Edits to a minibinder against a DUF7344 domain-containing protein

The target was a DUF7344 domain-containing protein from Halobacteriales.

Target sequence: MATDSQRGNTWQHDLPGAVVEDILDSQRRRLVLACLADSDGAMVVGDIAAAVCAREGVDSTDHEMRAAVERDIYERHLPKLTATGVVEYDSMRGAVDLLDEDLVERL

Starting minibinder sequence: RRRLSRAAREILAYVRADDLAESESRAGARARSIESPEERRKVRRSLARLKRAYSDLPGSPEAREMVRAIEEVERELAQ

Predicted starting complex, target first:
Amino acid sequence: MATDSQRGNTWQHDLPGAVVEDILDSQRRRLVLACLADSDGAMVVGDIAAAVCAREGVDSTDHEMRAAVERDIYERHLPKLTATGVVEYDSMRGAVDLLDEDLVERL
Amino acid sequence: RRRLSRAAREILAYVRADDLAESESRAGARARSIESPEERRKVRRSLARLKRAYSDLPGSPEAREMVRAIEEVERELAQ
């Protein structure tokens, strides 16, 4: 696995250290970011929830569990990620796109 | 709230995200109302921490925009 030594910040602005710490202070939020980083593009929130379930070892075929994860993503995680510019949420598509690739290096 | 800019609404959602419970009750929903004195105090403390963090960034136009949005929320809550 090659180390990416690029400066990495092409369009993204700096985040304060305390904000970075707050964003990364949730395992589920870290998994959301990891799923987005592994994706080739934006992901609809339902697909993010399924991927998070898989990484948490939760039965991703359990529709109630996946719906609970999806609700949690909408209520607890997206607000912090969108307000800080780490991700962009497209409400027309219901999709999330990763904007701050430098932050993901710190996961 | 309805008068808040998009940036201010996002900041308010940011600081309130930590207060959501995995299971909600009617009592929990009332306790999280922005009209609750306890909720207003929590939000003000979170806004102050966030404003301090962004104020410490050197010369960033984006950080100044964030501080302005934070101050907008603070003004709304001071009523």
């Amino acid at each position: 696995m090659a180390t990416d030594s690029q400066r990495g910040n092409t369009w993204q602005h700096d985040l304060p250290g305390a904000v970075v710490e707050d964003i990364l202070d949730s395992q589920r939020r870290r998994l959301v970011l990891a799923c987005l980083a592994d994706s080739d593009g934006a992901m609809v929130v339902g697909d993010i929830a399924a991927a998070v379930c898989a990484r948490e070892g939760v039965d991703s075929t359990d529709h109630e569990m996946r719906a609970a994860v999806e609700r949690d993503i909408y209520e607890r995680h997206l607000p912090k990620l969108t307000a800080t510019g780490v991700v962009e949420y497209d409400s027309m598509r219901g999709a999330v796109d990763l904007l701050d690739e430098d932050l993901v290096e710190r996961l | 709230r309805r008068r808040l800019s998009r940036a201010a609404r996002e900041i308010l959602a940011y600081v309130r995200a930590d207060d959501l419970a995995e299971s909600e009750s009617r009592a929990g929903a009332r306790a999280r109302s922005i009209e609750s004195p306890e909720e207003r105090r929590k939000v003000r403390r979170s806004l102050a921490r966030l404003k301090r963090a962004y104020s410490d960034l050197p010369g960033s136009p984006e950080a100044r925009e964030m501080v302005r949005a934070i101050e907008e929320v603070e003004r709304e809550l001071a009523q």

All structures and effects on binding described here came from computational prediction, not from laboratory measurement.

The complex with the binder bearing Y14A was predicted to be far looser than with the starting design, which served as the reference, meaning the best design so far. Binder Y14, in helix 1, had hydrogen-bonded to target D22 and rested against target K80, A83 and T84. Alanine removed both the hydroxyl and the ring, probably giving up a polar anchor and its surrounding packing at once, and the mutant had no reliable bound position.

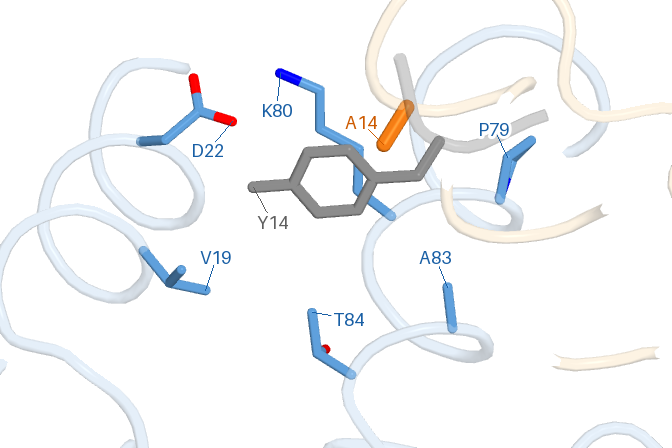
Y14A overlaid on the reference near target D22, K80, A83 and T84, with the old side chain gray, the new one orange and target residues blue. The close-ups each come from a single predicted structure, whose polar contacts are dashed; the discussion ignores those that don't recur across predictions.

Under D18P, modelled binding was far worse. Binder D18, also in helix 1, had formed a salt bridge with target K80 while lying close to the like charge of target D22. The mutant could not be placed on the target with confidence. Proline removed the charge and may also have distorted the helix, since it lacks a backbone amide hydrogen.

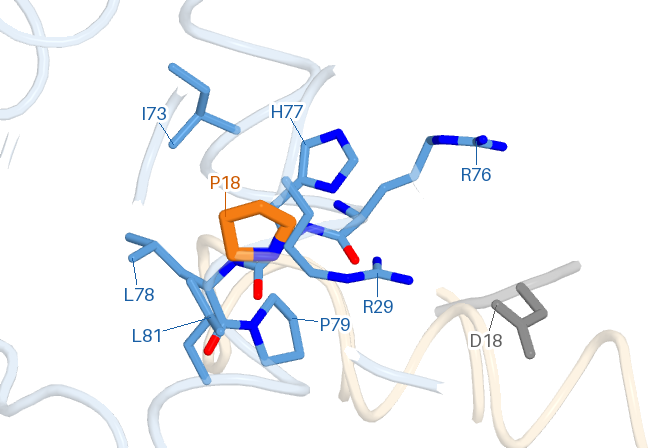
D18P overlaid on the reference, with target R76, H77, L78 and P79.

For D18S versus the reference, the prediction was far weaker binding, with no dependable arrangement of the two chains. Serine spared the backbone the constraints of proline but could not form the salt bridge to target K80. This suggested that the bridge was worth more than any relief from repulsion by target D22.

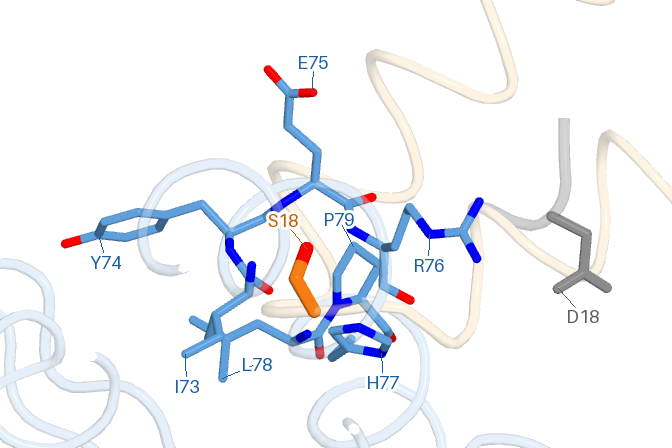
D18S overlaid on the reference, with target E75, R76, H77 and P79.

Taken on its own, A17W appeared to disfavor binding strongly in the model. Binder A17, in helix 1, had fitted against target R76 and K80, whose long side chains offer hydrocarbon surface below their charged tips. The mutant's position on the target was uncertain, plausibly because a space suited to a methyl group could not take an indole ring.

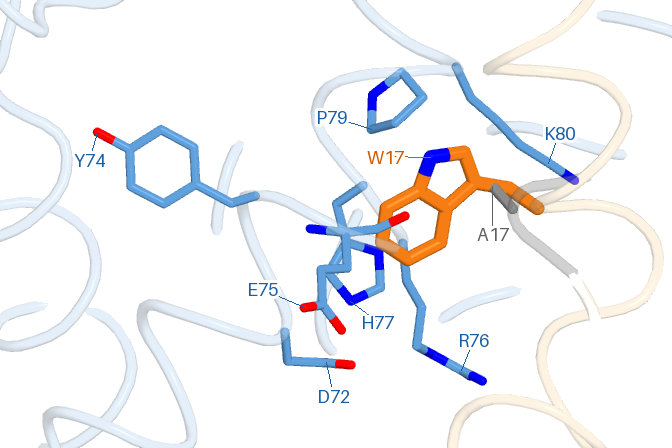
A17W overlaid on the reference, with target E75, R76, P79 and K80.

When Y14Q was made in this binder, predicted binding went down sharply, and no convincing complex emerged. Glutamine could in principle have hydrogen-bonded to target D22, but it lacked the broad, rigid face that tyrosine had laid against target K80, A83 and T84. A polar group alone seemed insufficient here.

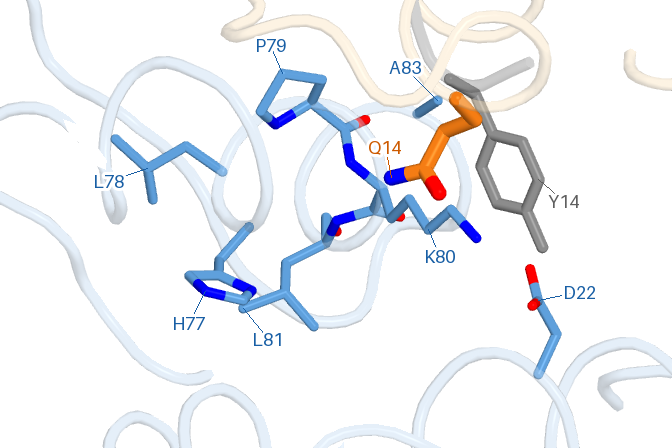
Y14Q overlaid on the reference, with target D22, P79, K80 and A83.

In our computational screen, E62Q was predicted to strengthen binding. Binder E62, in helix 4, had made no consistent contact, whereas the glutamine just grazed target Q12. Binder L57, in a loop, also gained packing against target L15. Removing a negative charge may have eased the approach to this acidic target, although so light a new contact explained little by itself. This mutant became the reference.

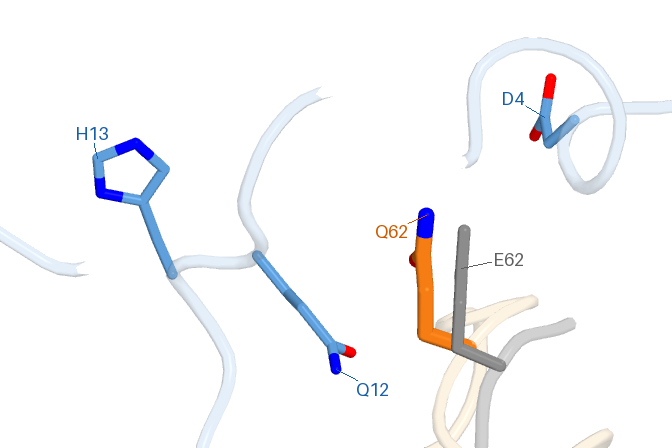
E62Q, with target D4, Q12 and H13.

The complex with the binder bearing L20E/Y54F was predicted to be about as tight as with the reference. Binder L20, in the loop after helix 1, had lain against target E75 and R76 and made a backbone hydrogen bond to the latter; glutamate kept no lasting contact. In binder helix 3, F54 retained the tyrosine's contacts with target P16 and V19 and added L15. The two effects could not be separated, and neither edit was kept.

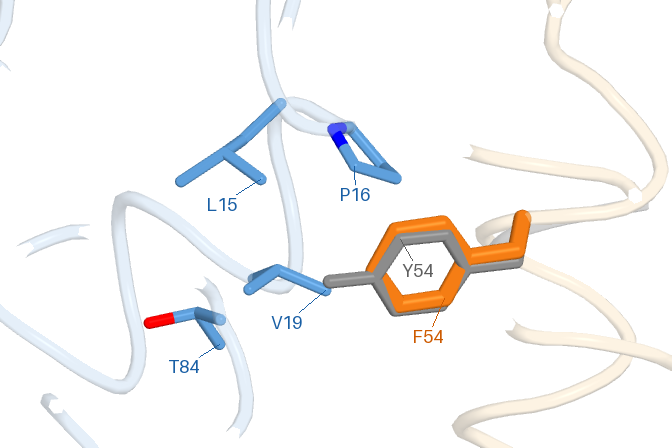
Y54F from the L20E/Y54F mutant, with target L15, P16, V19 and T84.

Under A13M/D18A, computed binding was far worse, and the binder found no clear placement. Binder A13, in helix 1, had sat against target P79, where methionine may have been too bulky. Alanine at binder position 18 could not pair with target K80. That loss fitted the earlier results at this position, so the mutant said little about A13M itself.

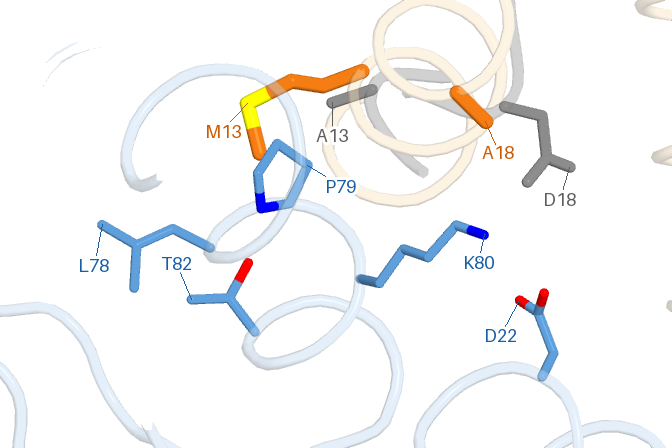
A13M/D18A overlaid on the reference, with target D22, P79, K80 and T82.

For Y14L/L20I versus the reference, the prediction was far weaker binding, without a trustworthy complex. Leucine at binder position 14 kept hydrophobic character but gave up the ring and the hydrogen bond to target D22. Isoleucine put a branch next to the backbone where the binder loop had met target E75 and R76. Losing the tyrosine was the likelier cause given the single edits there, though both changes could have contributed.

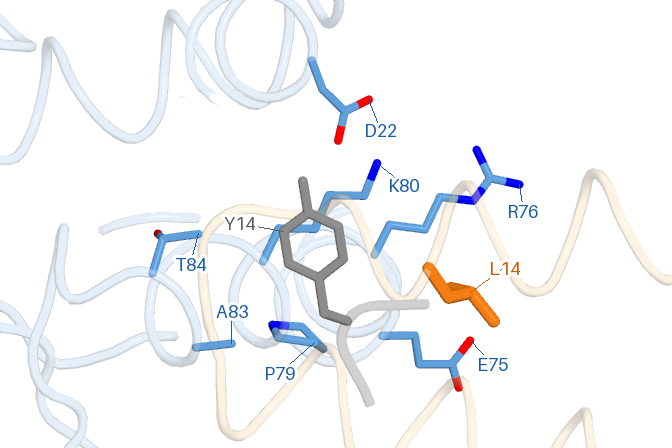
Y14L from the Y14L/L20I mutant overlaid on the reference, with target D22, K80, A83 and T84.

Taken on its own, R26M appeared neutral for predicted binding. Binder R26, in helix 2, had no persistent partner, and methionine only brushed target D72, E75 and R76. Elsewhere, binder D18 gained packing against target K80, while binder L20 lost its packing against target E75. These small shifts may have offset one another, and the edit was not carried forward.

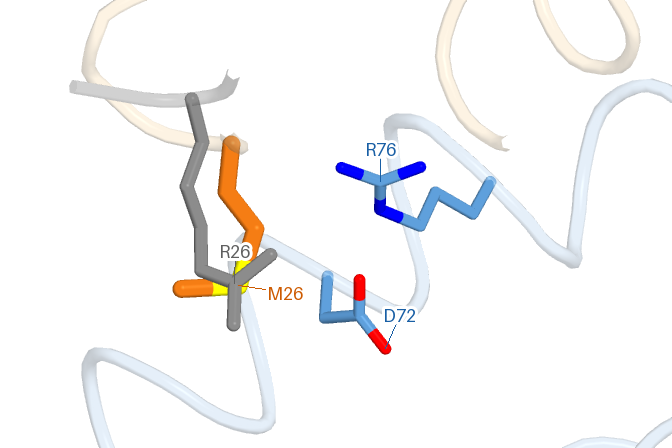
R26M, with target D72 and R76.

When E10K was made, modelled binding stayed about where it was. Binder position 10, in helix 1, leaned on target A83 both before and after the edit. Tolerance of a charge reversal suggested that this contact relied on the hydrocarbon stem that glutamate and lysine share. The reference retained E10.

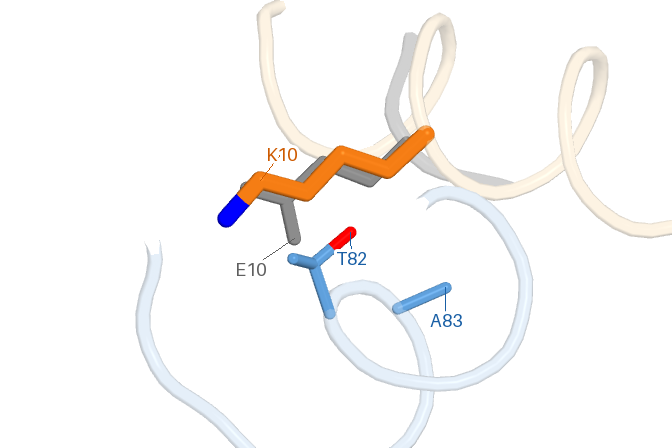
E10K, with target T82 and A83.

In our screen, L20F was predicted to weaken binding greatly. Binder L20 had contacted target E75 and R76, with its backbone hydrogen-bonded to the arginine, but the mutant gave no reliable complex to compare. The larger, stiffer ring may have been hard to accommodate in this version of the binder, though the contacts did not establish a cause.

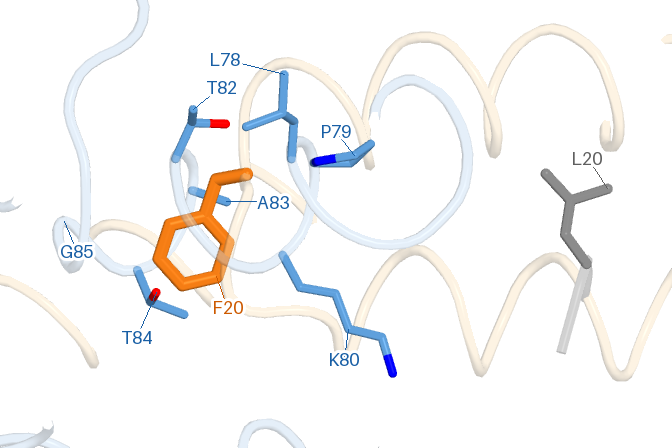
L20F overlaid on the reference, with target P79, K80, A83 and T84.

The complex with the binder bearing E10I/A21I was predicted to be far looser than with the reference, and its geometry was uncertain. Binder E10 had rested on target A83, and binder A21, in the loop, had only skimmed target R76. Isoleucine's branched shape might have fitted poorly where a flexible chain had served, or crowded the loop. Neither edit was tested alone.

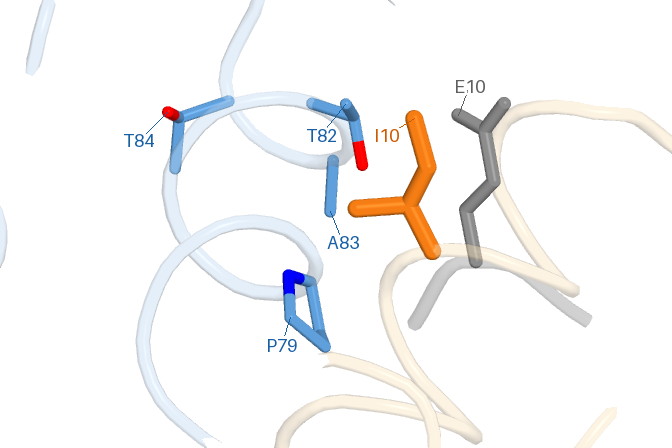
E10I from the E10I/A21I mutant overlaid on the reference, with target P79, T82, A83 and T84.

Under L20F/E65L, predicted binding was better. Binder F20 kept the leucine's packing against target E75 and R76 and the backbone hydrogen bond to R76. Binder E22 gained a salt bridge with target R28, while also coming near the like charge of target D72. Binder position 65, in helix 4, had no stable contact as either residue. Because L20F alone had fared so poorly, E65L made the difference in the presence of F20, perhaps indirectly through reduced negative charge or altered helix packing. Whether F20 itself added anything remained unknown. Both edits joined E62Q in the new reference.

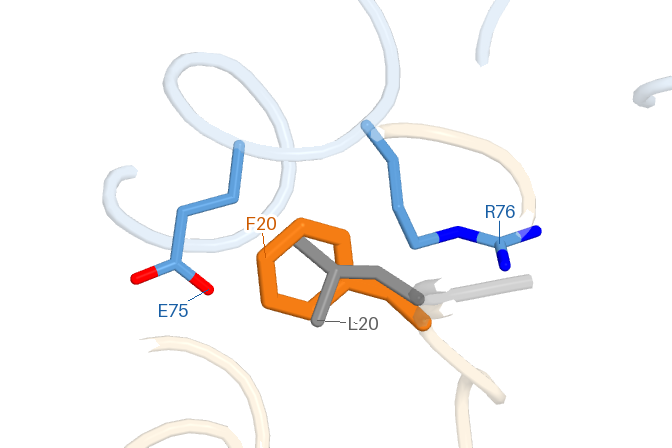
L20F from the L20F/E65L mutant, with target E75 and R76.

For Q62E/L65E versus this reference, the prediction was far weaker binding, with no well-defined bound state. Binder Q62 had by now settled against target H13, while binder L65 lacked a regular target partner. Restoring both glutamates left the starting design with only L20F. The result was consistent with a preference for uncharged residues at these helix 4 positions, at least alongside F20.

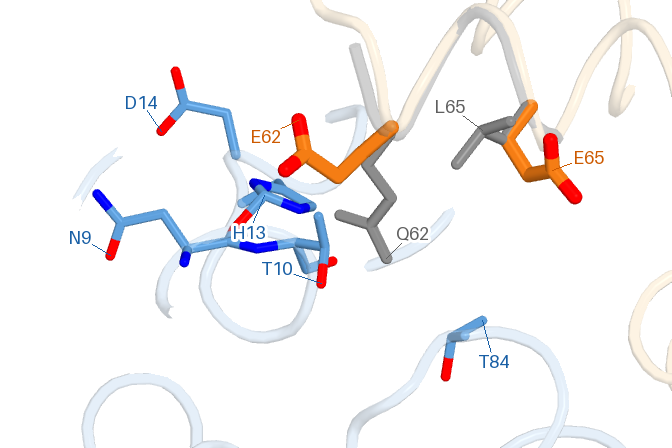
Q62E/L65E overlaid on the reference, with target N9, T10, H13 and D14.

Taken together, the edits Y14K/Q62E appeared to disfavor binding strongly in the model, leaving the binder's placement in doubt. Lysine might have paired with target D22, but it replaced the ring beside target K80 with another positive charge. Glutamate undid the earlier favorable edit at the position touching target H13. Either change could have been costly.

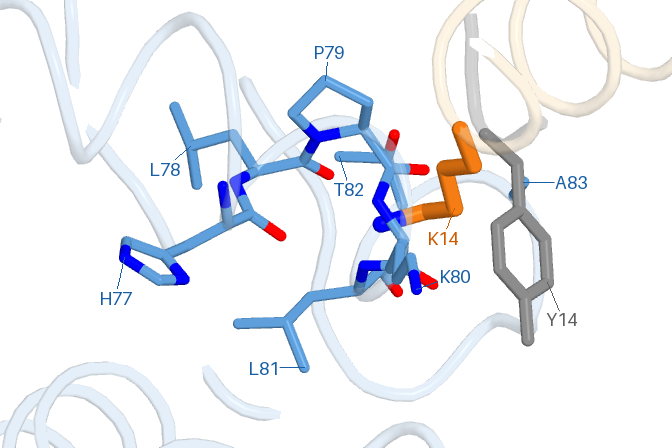
Y14K from the Y14K/Q62E mutant overlaid on the reference, with target P79, K80, T82 and A83.

When A13G/A53P was made, computed binding went down steeply, and no credible interface remained. Binder A13 had contacted target P79, and binder A53, in helix 3, had contacted target P16. Glycine removed a contacting methyl group, and both glycine and proline tend to destabilize helices. The cause could have been lost packing or a disturbed fold at either site.

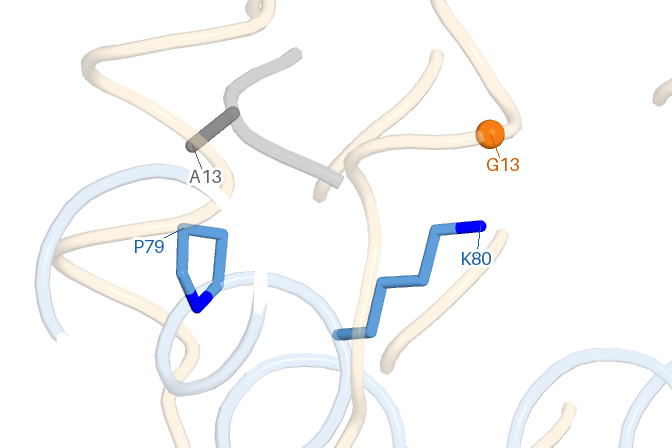
A13G from the A13G/A53P mutant overlaid on the reference, with target P79 and K80.

In our screen, Y54F was predicted to weaken binding. Binder F54 again kept target P16 and V19 and added L15, but binder E22 lost both its salt bridge with target R28 and its proximity to target D72. Removing the hydroxyl may have shifted how the binder sat. The earlier, neutral L20E/Y54F mutant had no such bridge to lose, which might explain the difference, although its second edit clouded the comparison. The reference retained Y54.

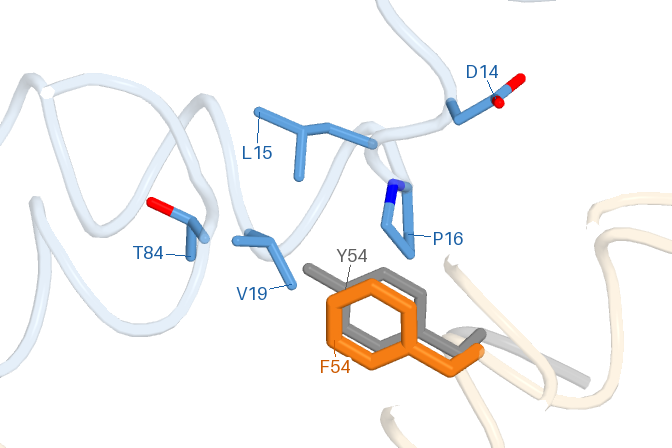
Y54F, with target D14, L15, P16, V19 and T84.

The best design overall was the starting binder with L20F/E62Q/E65L. It was predicted to bind better than the start, and its interface was modelled with confidence.

Final sequence: RRRLSRAAREILAYVRADDFAESESRAGARARSIESPEERRKVRRSLARLKRAYSDLPGSPQARLMVRAIEEVERELAQ

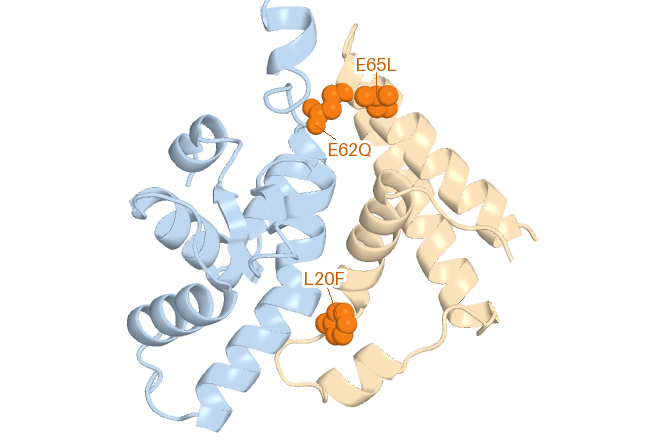
The whole final complex, with the target pale blue, the binder pale orange and the side chains changed by L20F/E62Q/E65L as orange spheres.

The predictions favored a binder whose helix 1 lay along the target surface from R76 to T84. At binder position 14 they favored tyrosine, with a ring for target K80, A83 and T84 and a hydroxyl for target D22. At binder position 18 they favored aspartate, paired with target K80. Small, helix-forming alanine suited binder position 17 and possibly 13 and 53, which were changed only in double mutants. Binder position 10 accepted a long, flexible side chain of either charge.

Around that core, the favored design covered target D14, L15, P16 and V19 with binder A53, Y54 and L57, and tyrosine was preferred to phenylalanine at 54. Its loop placed F20 against target E75 and R76 and paired E22 with target R28. In helix 4, the predictions favored uncharged Q62 and L65 over glutamates, despite their limited direct contact. They argued against replacing binder Y14 or D18, adding bulk at 17, putting proline or glycine into the contacting helices, and using F20 without L65.